The target is an immunoglobulin domain-containing protein from Porphyromonadaceae.

Target sequence: MKKKILLIMMLFITLSGNYKEEVKAASSLVFMETLSSTATSGPPEFSIPPKDITVKEGAVTTITTQITGTYPIKVAVYHDGEFINKAPWVTITTNQNIVAIVIKDTKVEHAGVYEIKALNDYGLTSATCKLTVTEN

Starting nanobody, numbered sequentially along its chain: QVQLVESGGGLVQPGGSLRLSCAASGSISSFFAVGWYRQAPGEQRESVASMYKAGVTDYADSVKGRFTISRDNAKNTVALQMNSLKPEDTAVYYCHALRVVDDDFPNYWGQGTQVTVSS

Predicted complex (target, then binder):
């Protein structure tokens, strides 16, 4: 049943010329099945930990990580021990299980250790990475 | 401001039992984690037992099977039942709580209670 429906959907999309919607629909289906088949429950875990990065002064810095666990997952970010989620020089976004830390205009004082803590009803975990800033 | 007050420490013989209790000034059901840490002289403070909001518990390997953490929401307390005590369990025991405040994860600590297991 599912295989026949999927084949009919793909054929219909191709014949109608909706290639963009076919790619979007297929991507959504794979994403939904991946979430279902790999549904993660329990404490937060870093499936892709943050990595050390070197950037030039004035460049954009982006630190990314991927966290699994039972939603909702709360995230706190620290720079050299100081909580920075609300700092004006950084933007922290969470889209599903991806966390991005963005510094649009990287300064030498932004160098140091970044710690990401993740918390849900089941546990707490953290990971760190180092930002190195080279002067222009 | 959250205040945590421990009780139940004391002197006990090896193989004995003690029950520690921690009373909180705020609702204990609002904490994301509650637990117990200990610190022996000259050592770093280490986690002993933790309970998270969903009731999941985590224990240090050295205390598994001997210590049990529990929570009483009606009494607003957290307890640590310590059985089969060993001299190595001698330490100051601290109640610990974790909240989420404005996206930060502040920790709260009690003043500590001494547990001494005499050989």
């Amino acid at each position: 049943m599912k295989k026949k429906i999927l084949l009919i959907m793909m054929l219909f999309i191709t014949l109608s010329g909706n290639y963009k919607e076919e790619v979007k629909a297929a991507s959504s289906l794979v994403f939904m099945e991946t979430l279902s088949s790999t549904a993660t429950s329990g404490p937060p875990e870093f499936s892709i930990p943050p990595k050390d990065i070197t950037v030039k002064e004035g460049a954009v810095t982006t630190i990314t990580t991927q966290i699994t666990g039972t939603y909702p997952i709360k995230v706190a970010v620290y720079h050299d021990g100081e909580f920075i989620n609300k700092a004006p020089w950084v933007t922290i976004t969470t889209n599903q299980n991806i966390v991005a830390i963005v510094i649009k205009d990287t300064k030498v004082e932004h160098a140091g250790v970044y710690e990401i803590k993740a918390l849900n009803d089941y546990g707490l975990t953290s990971a760190t990475c180092k930002l190195t800033v080279t002067e222009n | 401001q959250v205040q945590l007050v421990e009780s139940g420490g004391g002197l006990v013989q090896p193989g004995g039992s003690l029950r520690l209790s921690c009373a909180a000034s705020g609702s204990i059901s609002s904490f994301f984690a509650v637990g117990w840490y200990r610190q022996a002289p000259g050592e770093q403070r280490e986690s002993v037992a933790s309970m998270y909001k969903a009731g999941v518990t985590d224990y240090a390997d050295s205390v598994k099977g001997r210590f049990t953490i529990s929570r009483d929401n009606a009494k607003n307390t957290v307890a640590l039942q310590m059985n089969s005590l060993k001299p190595e369990d001698t330490a100051v025991y601290y109640c610990h709580a974790l909240r989420v405040v404005d996206d930060d994860f502040p920790n709260y600590w009690g003043q500590g209670t001494q547990v001494t297991v005499s050989s």

Every structure and binding effect described here was predicted by computation, not measured.

## Mutant 1: Phe32→Tyr

Phe32, in the binder's CDR1, lay against the target's Lys74 and Leu119. Carrying Phe32→Tyr, the binder was predicted to be stronger than the starting design, and it became the running best. Tyrosine kept the same partners, so the contacts did not explain the gain, though a ring with a polar tip may suit a site that mixes charge with hydrocarbon.

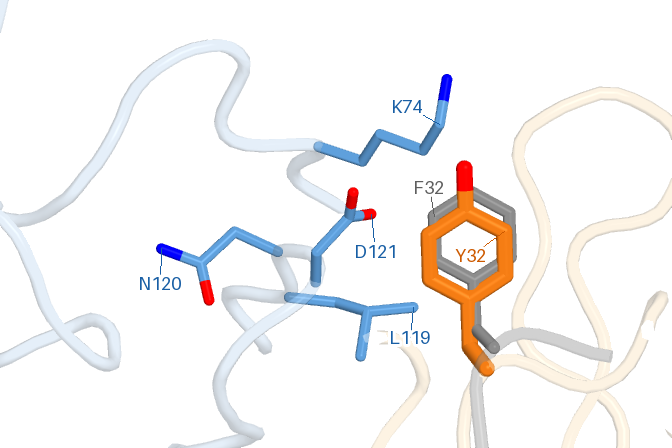
Phe32→Tyr beside the target's Lys74, Leu119, Asn120 and Asp121, with the old side chain gray, the new one orange and target residues blue. Each close-up shows one of several predicted models, with close polar atoms joined by dashes; the text counts only contacts that most of the models share.

## Mutant 2: Lys53→Arg

Lys53, in CDR2, touched the target's Asp121 and shared a backbone hydrogen bond with it. With Lys53→Arg, the binder was expected to bind much like the running best, and the edit was set aside. Arginine kept both interactions and added a salt bridge to Asp121, whose benefit may have been offset by the cost of shedding water.

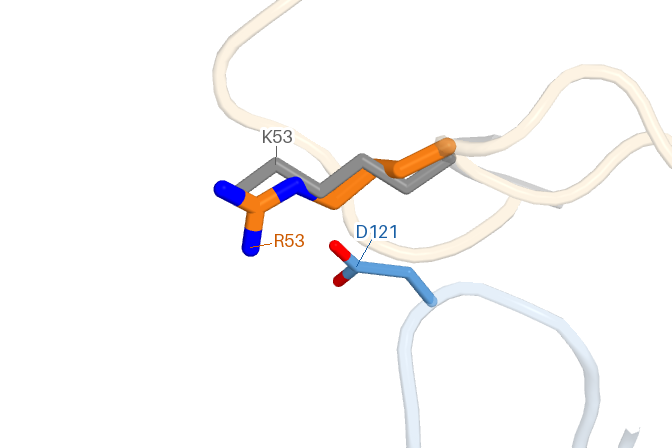
Lys53→Arg beside the target's Asp121.

## Mutant 3: Tyr52→Met

Tyr52, in CDR2, rested on the target's Tyr122, Gly123 and Leu124. For Tyr52→Met, the prediction was essentially unchanged binding, and the running best stood. Methionine lost Leu124 but still covered Tyr122 and Gly123, suggesting that a flexible nonpolar chain could replace the ring.

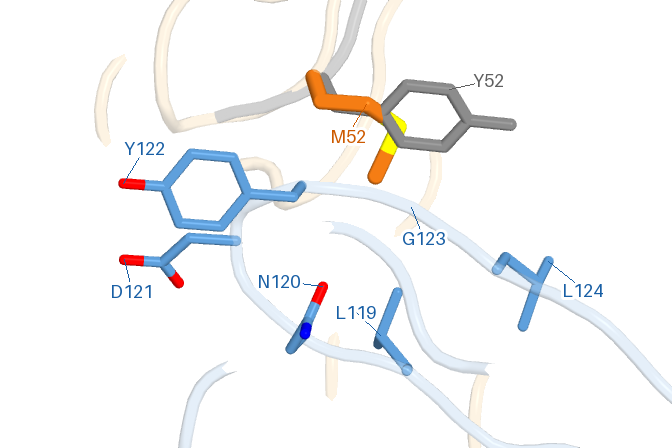
Tyr52→Met beside the target's Leu119 through Leu124.

## Mutant 4: Ala54→Lys

Ala54, in CDR2, sat against the target's Asp121 and Tyr122, its backbone hydrogen-bonded to that of Asp121. Carrying Ala54→Lys, the binder formed a far weaker modelled interaction than the running best, and the edit was dropped. Lysine touched the same residues, but binder positions 53 and 54 both lost their backbone bonds. The binder's Tyr32 exchanged the target's Lys74 for Asp121. The longer side chain probably disturbed the close fit between backbones.

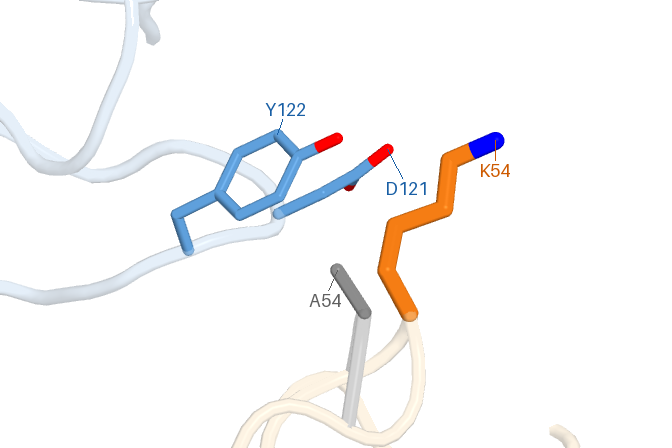
Ala54→Lys beside the target's Asp121 and Tyr122.

## Mutant 5: Tyr32→Phe, Asp104→Trp, Phe105→Trp

In CDR3, Asp104 hydrogen-bonded to the target's Tyr78 and touched Phe83, while Phe105 lay on the target's Lys74, Val75, Ala76, Lys117, Leu119 and Leu124. The binder's Tyr32 met the target's Lys74 and Leu119. Once these edits were made, the binder was predicted to hold far more loosely, and they were discarded. No reliable pose emerged. Adjacent tryptophans may have crowded the site, and the earlier tyrosine gain had also been undone.

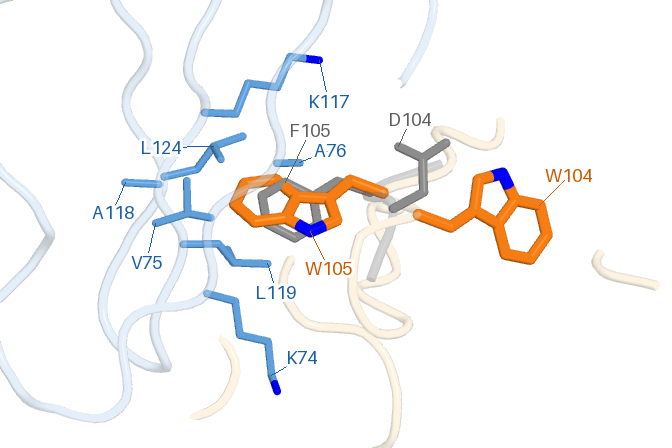
Phe105→Trp and Asp104→Trp overlaid on the earlier pose, with target residues including Lys74, Ala76, Lys117 and Leu119.

## Mutant 6: Asp102→Trp, Phe105→Tyr, Asn107→Asp

Within CDR3, Asp102 grazed the target's Phe83 and Lys86, Asn107 grazed its Lys117, and Phe105 occupied the patch around its Leu119. In the model, these edits left the binder far worse than the running best, and none was kept. The complex could not be placed with confidence. A hydroxyl may fit poorly in that largely nonpolar patch, but the other edits could equally have been responsible.

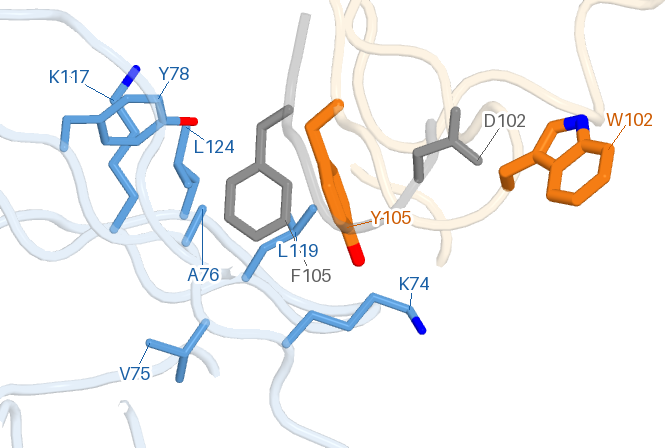
Phe105→Tyr and Asp102→Trp overlaid on the earlier pose, with target residues including Ala76, Tyr78 and Leu119.

## Mutant 7: Tyr52→Met, Lys53→Arg, Asp103→Glu

The binder's Tyr52 and Lys53 lined the target's Asp121–Leu124 segment, and Asp103, in CDR3, formed a salt bridge with the target's Lys86. Carrying these edits, the binder was predicted to be stronger, and it became the running best.

Met52 covered the target's Asp121, Tyr122 and Gly123, and Arg53 formed a salt bridge with Asp121. Glu103 hydrogen-bonded to the target's Asn85 and touched Lys86, whose salt bridge now came from the binder's Asp102. The CDR2 edits had each been neutral alone, which pointed to glutamate's longer reach or to a joint effect.

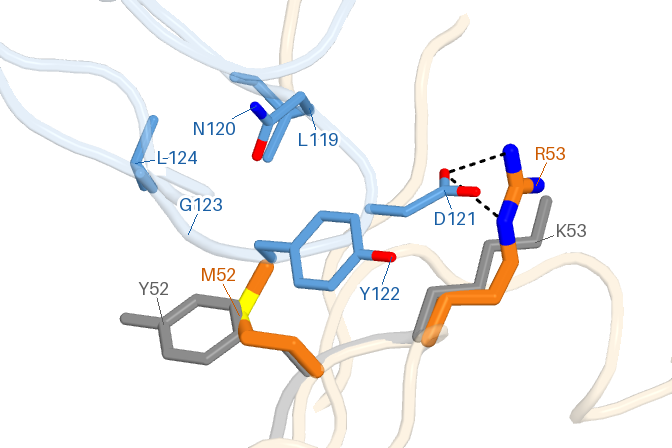
Tyr52→Met and Lys53→Arg beside the target's Leu119 through Leu124.

## Mutant 8: Tyr32→Met, Leu98→Met, Phe105→Arg

Tyr32, now touching the target's Asn120 as well as Lys74, converged with CDR3's Leu98 and Phe105 on the target's Leu119. This mutant was computed to bind far worse than the running best and was dropped. Its pose was uncertain. Removing both rings and placing a positive charge near the target's Lys74 and Lys117 plausibly spoiled the nonpolar cluster.

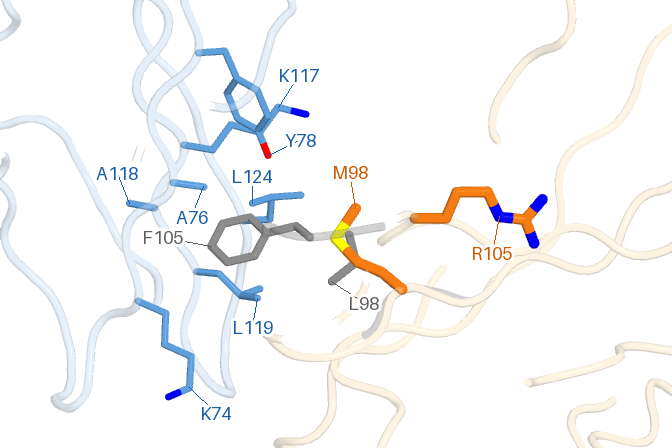
Phe105→Arg and Leu98→Met overlaid on the earlier pose, with target residues including Lys74, Lys117 and Leu119.

## Mutant 9: Tyr32→Arg, Leu98→Ser, Asp104→Asn

The binder's Tyr32 and Leu98 covered the target's Leu119, and Asp104 bonded to the target's Tyr78. The prediction for this mutant was sharply weakened binding, so the running best stood. No dependable arrangement was found. Arginine and serine probably made poor cover for a leucine, although no edit could be blamed individually.

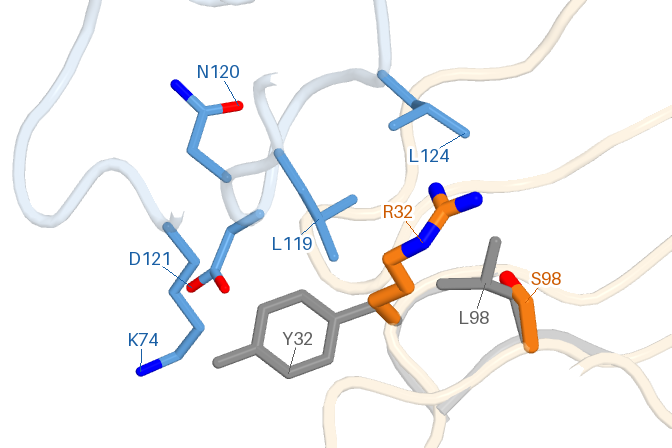
Tyr32→Arg and Leu98→Ser overlaid on the earlier pose, with target residues including Lys74, Leu119 and Asp121.

## Mutant 10: Ala54→Arg

The binder's Ala54 still nestled against the target's Asp121 and Tyr122. With Ala54→Arg, the modelled interaction was far weaker than that of the running best, and the edit was rejected. The binder had no well-defined pose. As with lysine, the need for a compact residue apparently outweighed any attraction to the target's aspartate.

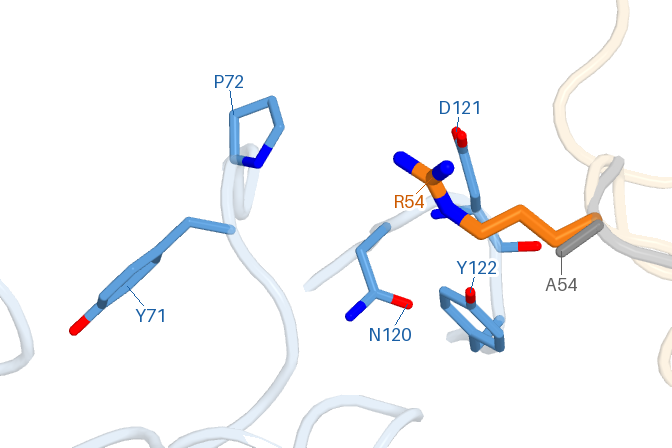
Ala54→Arg overlaid on the earlier pose, with the target's Tyr71, Pro72, Asn120, Asp121 and Tyr122.

## Mutant 11: Met52→Phe, Arg53→Pro, Asp102→Asn

The binder's Met52 covered the target's Asp121–Gly123, while Arg53 and Asp102 formed salt bridges with the target's Asp121 and Lys86, respectively. Once edited, the binder was expected to hold more loosely, and the mutant was set aside.

Phe52 reached the target's Leu119 and Leu124, and the binder's Tyr32 left Lys74 to hydrogen-bond with Asn120 and Asp121. However, both salt bridges vanished, as did the backbone bond at position 53, where proline has no amide hydrogen to donate. These losses probably outweighed the gains.

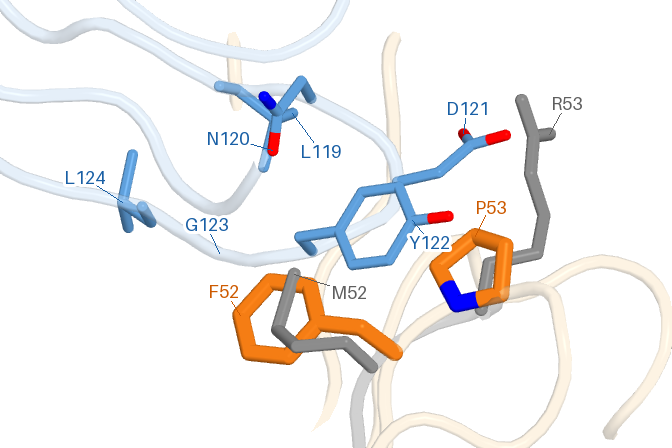
Met52→Phe and Arg53→Pro beside the target's Leu119 through Leu124.

## Mutant 12: Met52→Tyr, Asp104→Glu, Phe105→Pro

The binder's Met52 lay along the target's Asp121–Gly123, Asp104 met its Tyr78 and Phe83, and Phe105 covered its Leu119 patch. In the model, these edits left the binder far worse off, and they were discarded. The pose shifted: Pro105 only brushed the target's Phe83, Glu104 made no lasting contact, and the binder's Glu103 lost its bond to Asn85. Without the ring, CDR3 had probably lost its anchor.

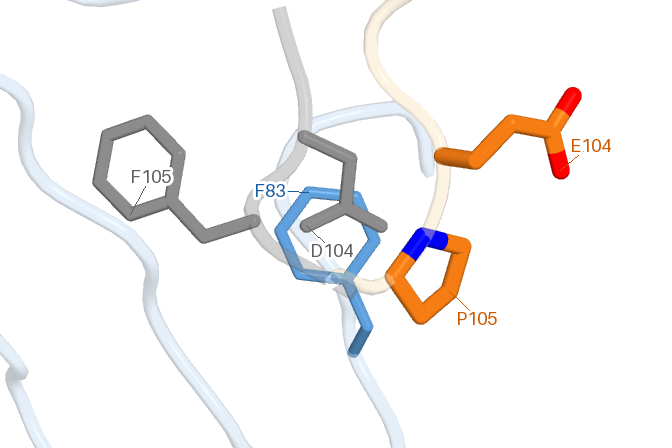
Phe105→Pro and Asp104→Glu with the target's Phe83, the old binder overlaid on the new pose.

## Mutant 13: Leu98→Lys, Asp102→Thr, Phe105→Pro

The binder's Leu98 and Phe105 shared the target's Leu119, and Asp102 paired with the target's Lys86. Carrying these edits, the binder was predicted to be far weaker than the running best, which was retained. No trustworthy pose resulted, plausibly because nonpolar cover and a charge partner were removed together.

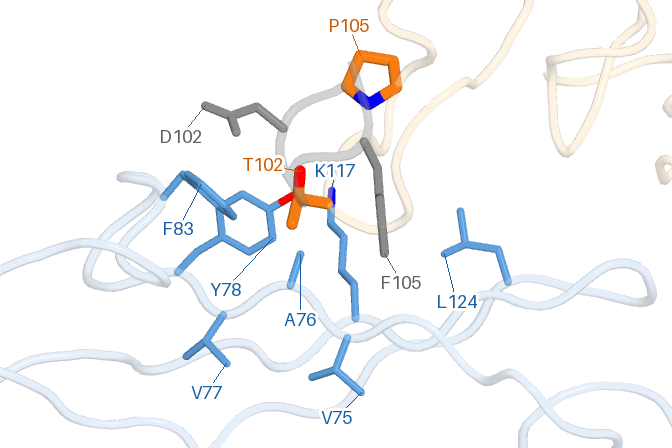
Phe105→Pro and Asp102→Thr overlaid on the earlier pose, with target residues including Ala76, Tyr78 and Phe83.

## Mutant 14: Met52→Tyr, Thr57→Leu, Asp104→Glu

The binder's Met52 touched the target's Asp121–Gly123, Asp104 met its Tyr78 and Phe83, and Thr57, in CDR2, had no stable contact. This mutant was computed to bind worse than the running best and was not kept. Tyr52 no longer reached Asp121, but Glu104 preserved the aspartate's interactions and Leu57 stayed clear of the target. These small differences did not readily explain the decline.

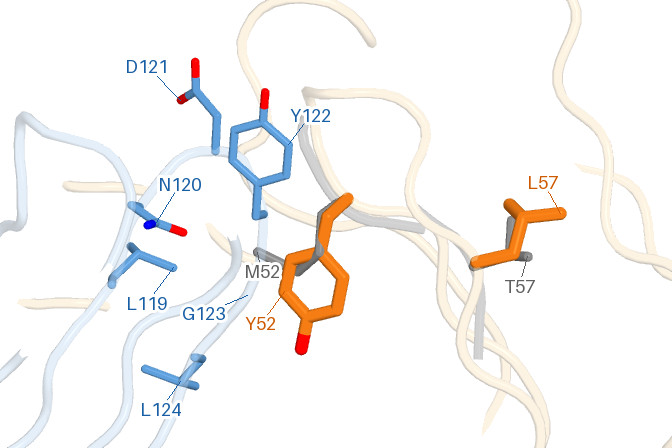
Met52→Tyr and Thr57→Leu with the target's Leu119 through Leu124.

## Mutant 15: Met52→Tyr, Ala54→Phe, Val56→Phe

Met52, Ala54 and Val56 of CDR2 all touched the target's Tyr122, and Ala54 bonded to the backbone of its Asp121. The prediction here was greatly weakened binding, and the edits were dropped. The binder's Tyr52 and Tyr32 gained hydrogen bonds to the target's Leu124 and Asp121, respectively, and Phe56 kept Tyr122. Yet positions 53 and 54 again lost their backbone bonds, suggesting that bulk at 54 was disruptive even without charge.

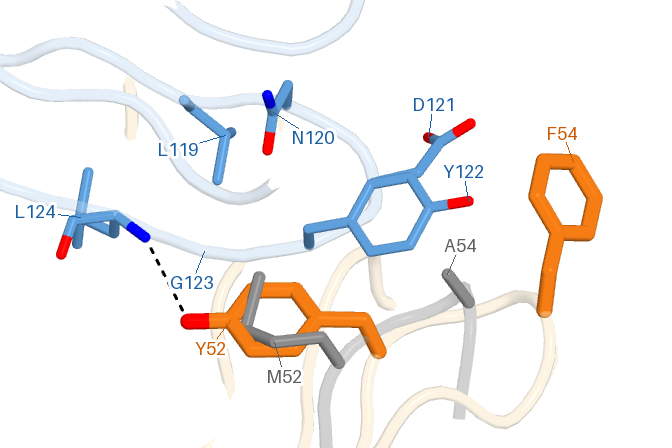
Met52→Tyr and Ala54→Phe beside the target's Leu119 through Leu124.

## Mutant 16: Ala33→Lys, Val34→Arg, Pro106→Ile

Ala33 and Val34, in CDR1, and Pro106, in CDR3, had no persistent contact with the target. With these edits, the modelled interaction was stronger than that of the running best, and all were adopted. The new side chains made no steady contact either, but the backbone of the binder's Phe105 gained a hydrogen bond to the target's Tyr78. Replacing the neighbouring proline may have freed the loop, though no mutant isolated that edit.

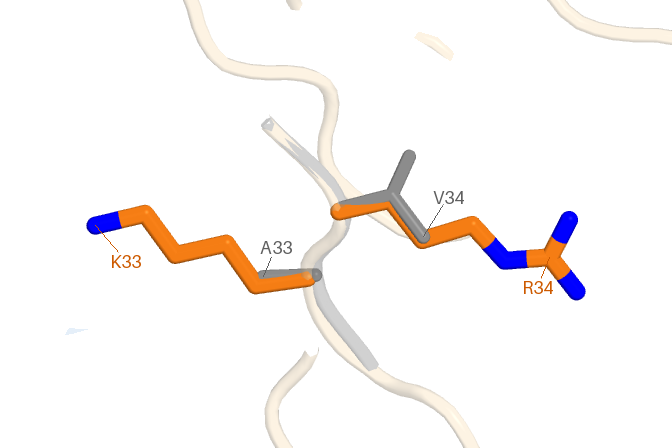
Ala33→Lys and Val34→Arg, with no target residue near enough to be drawn.

## What the predictions favored

Mutant 16 was the best overall, with a confidently modelled interface and far better predicted binding than the starting design. It carried Phe32→Tyr, Ala33→Lys, Val34→Arg, Tyr52→Met, Lys53→Arg, Asp103→Glu and Pro106→Ile.

Final sequence: QVQLVESGGGLVQPGGSLRLSCAASGSISSFYKRGWYRQAPGEQRESVASMMRAGVTDYADSVKGRFTISRDNAKNTVALQMNSLKPEDTAVYYCHALRVVDEDFINYWGQGTQVTVSS

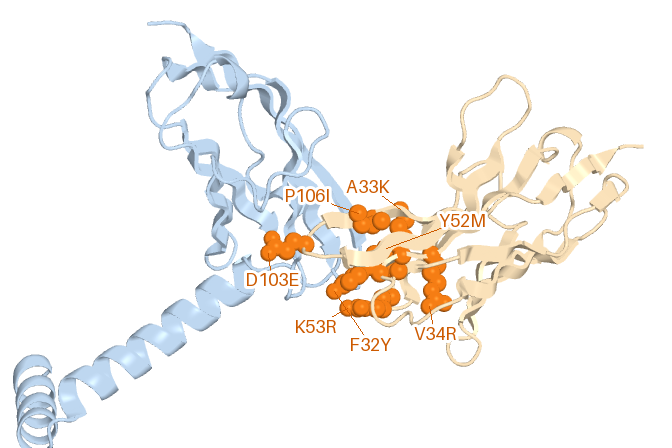
The whole final complex, with the target pale blue, the binder pale orange and side chains that differ from the start as orange spheres.

The predictions favored nonpolar cover around the target's Leu119, supplied by the binder's Phe105, Leu98 and Tyr32, with tyrosine preferred over phenylalanine at 32. Every mutant that replaced Phe105 or Leu98 fared far worse, although each carried other edits too.

At the target's Asp121 and Tyr122, they favored intact backbone hydrogen bonds and a small alanine at binder position 54. Position 53 accepted lysine or arginine, and 52 accepted tyrosine or methionine. The binder's acidic run of Asp102, Glu103 and Asp104 suited the target's Lys86, Asn85 and Tyr78.

The changes to avoid, on these predictions, were long or bulky residues at 54 and, less certainly, proline at 53, loss of the CDR3 acids, and charged or small polar replacements in the nonpolar cluster.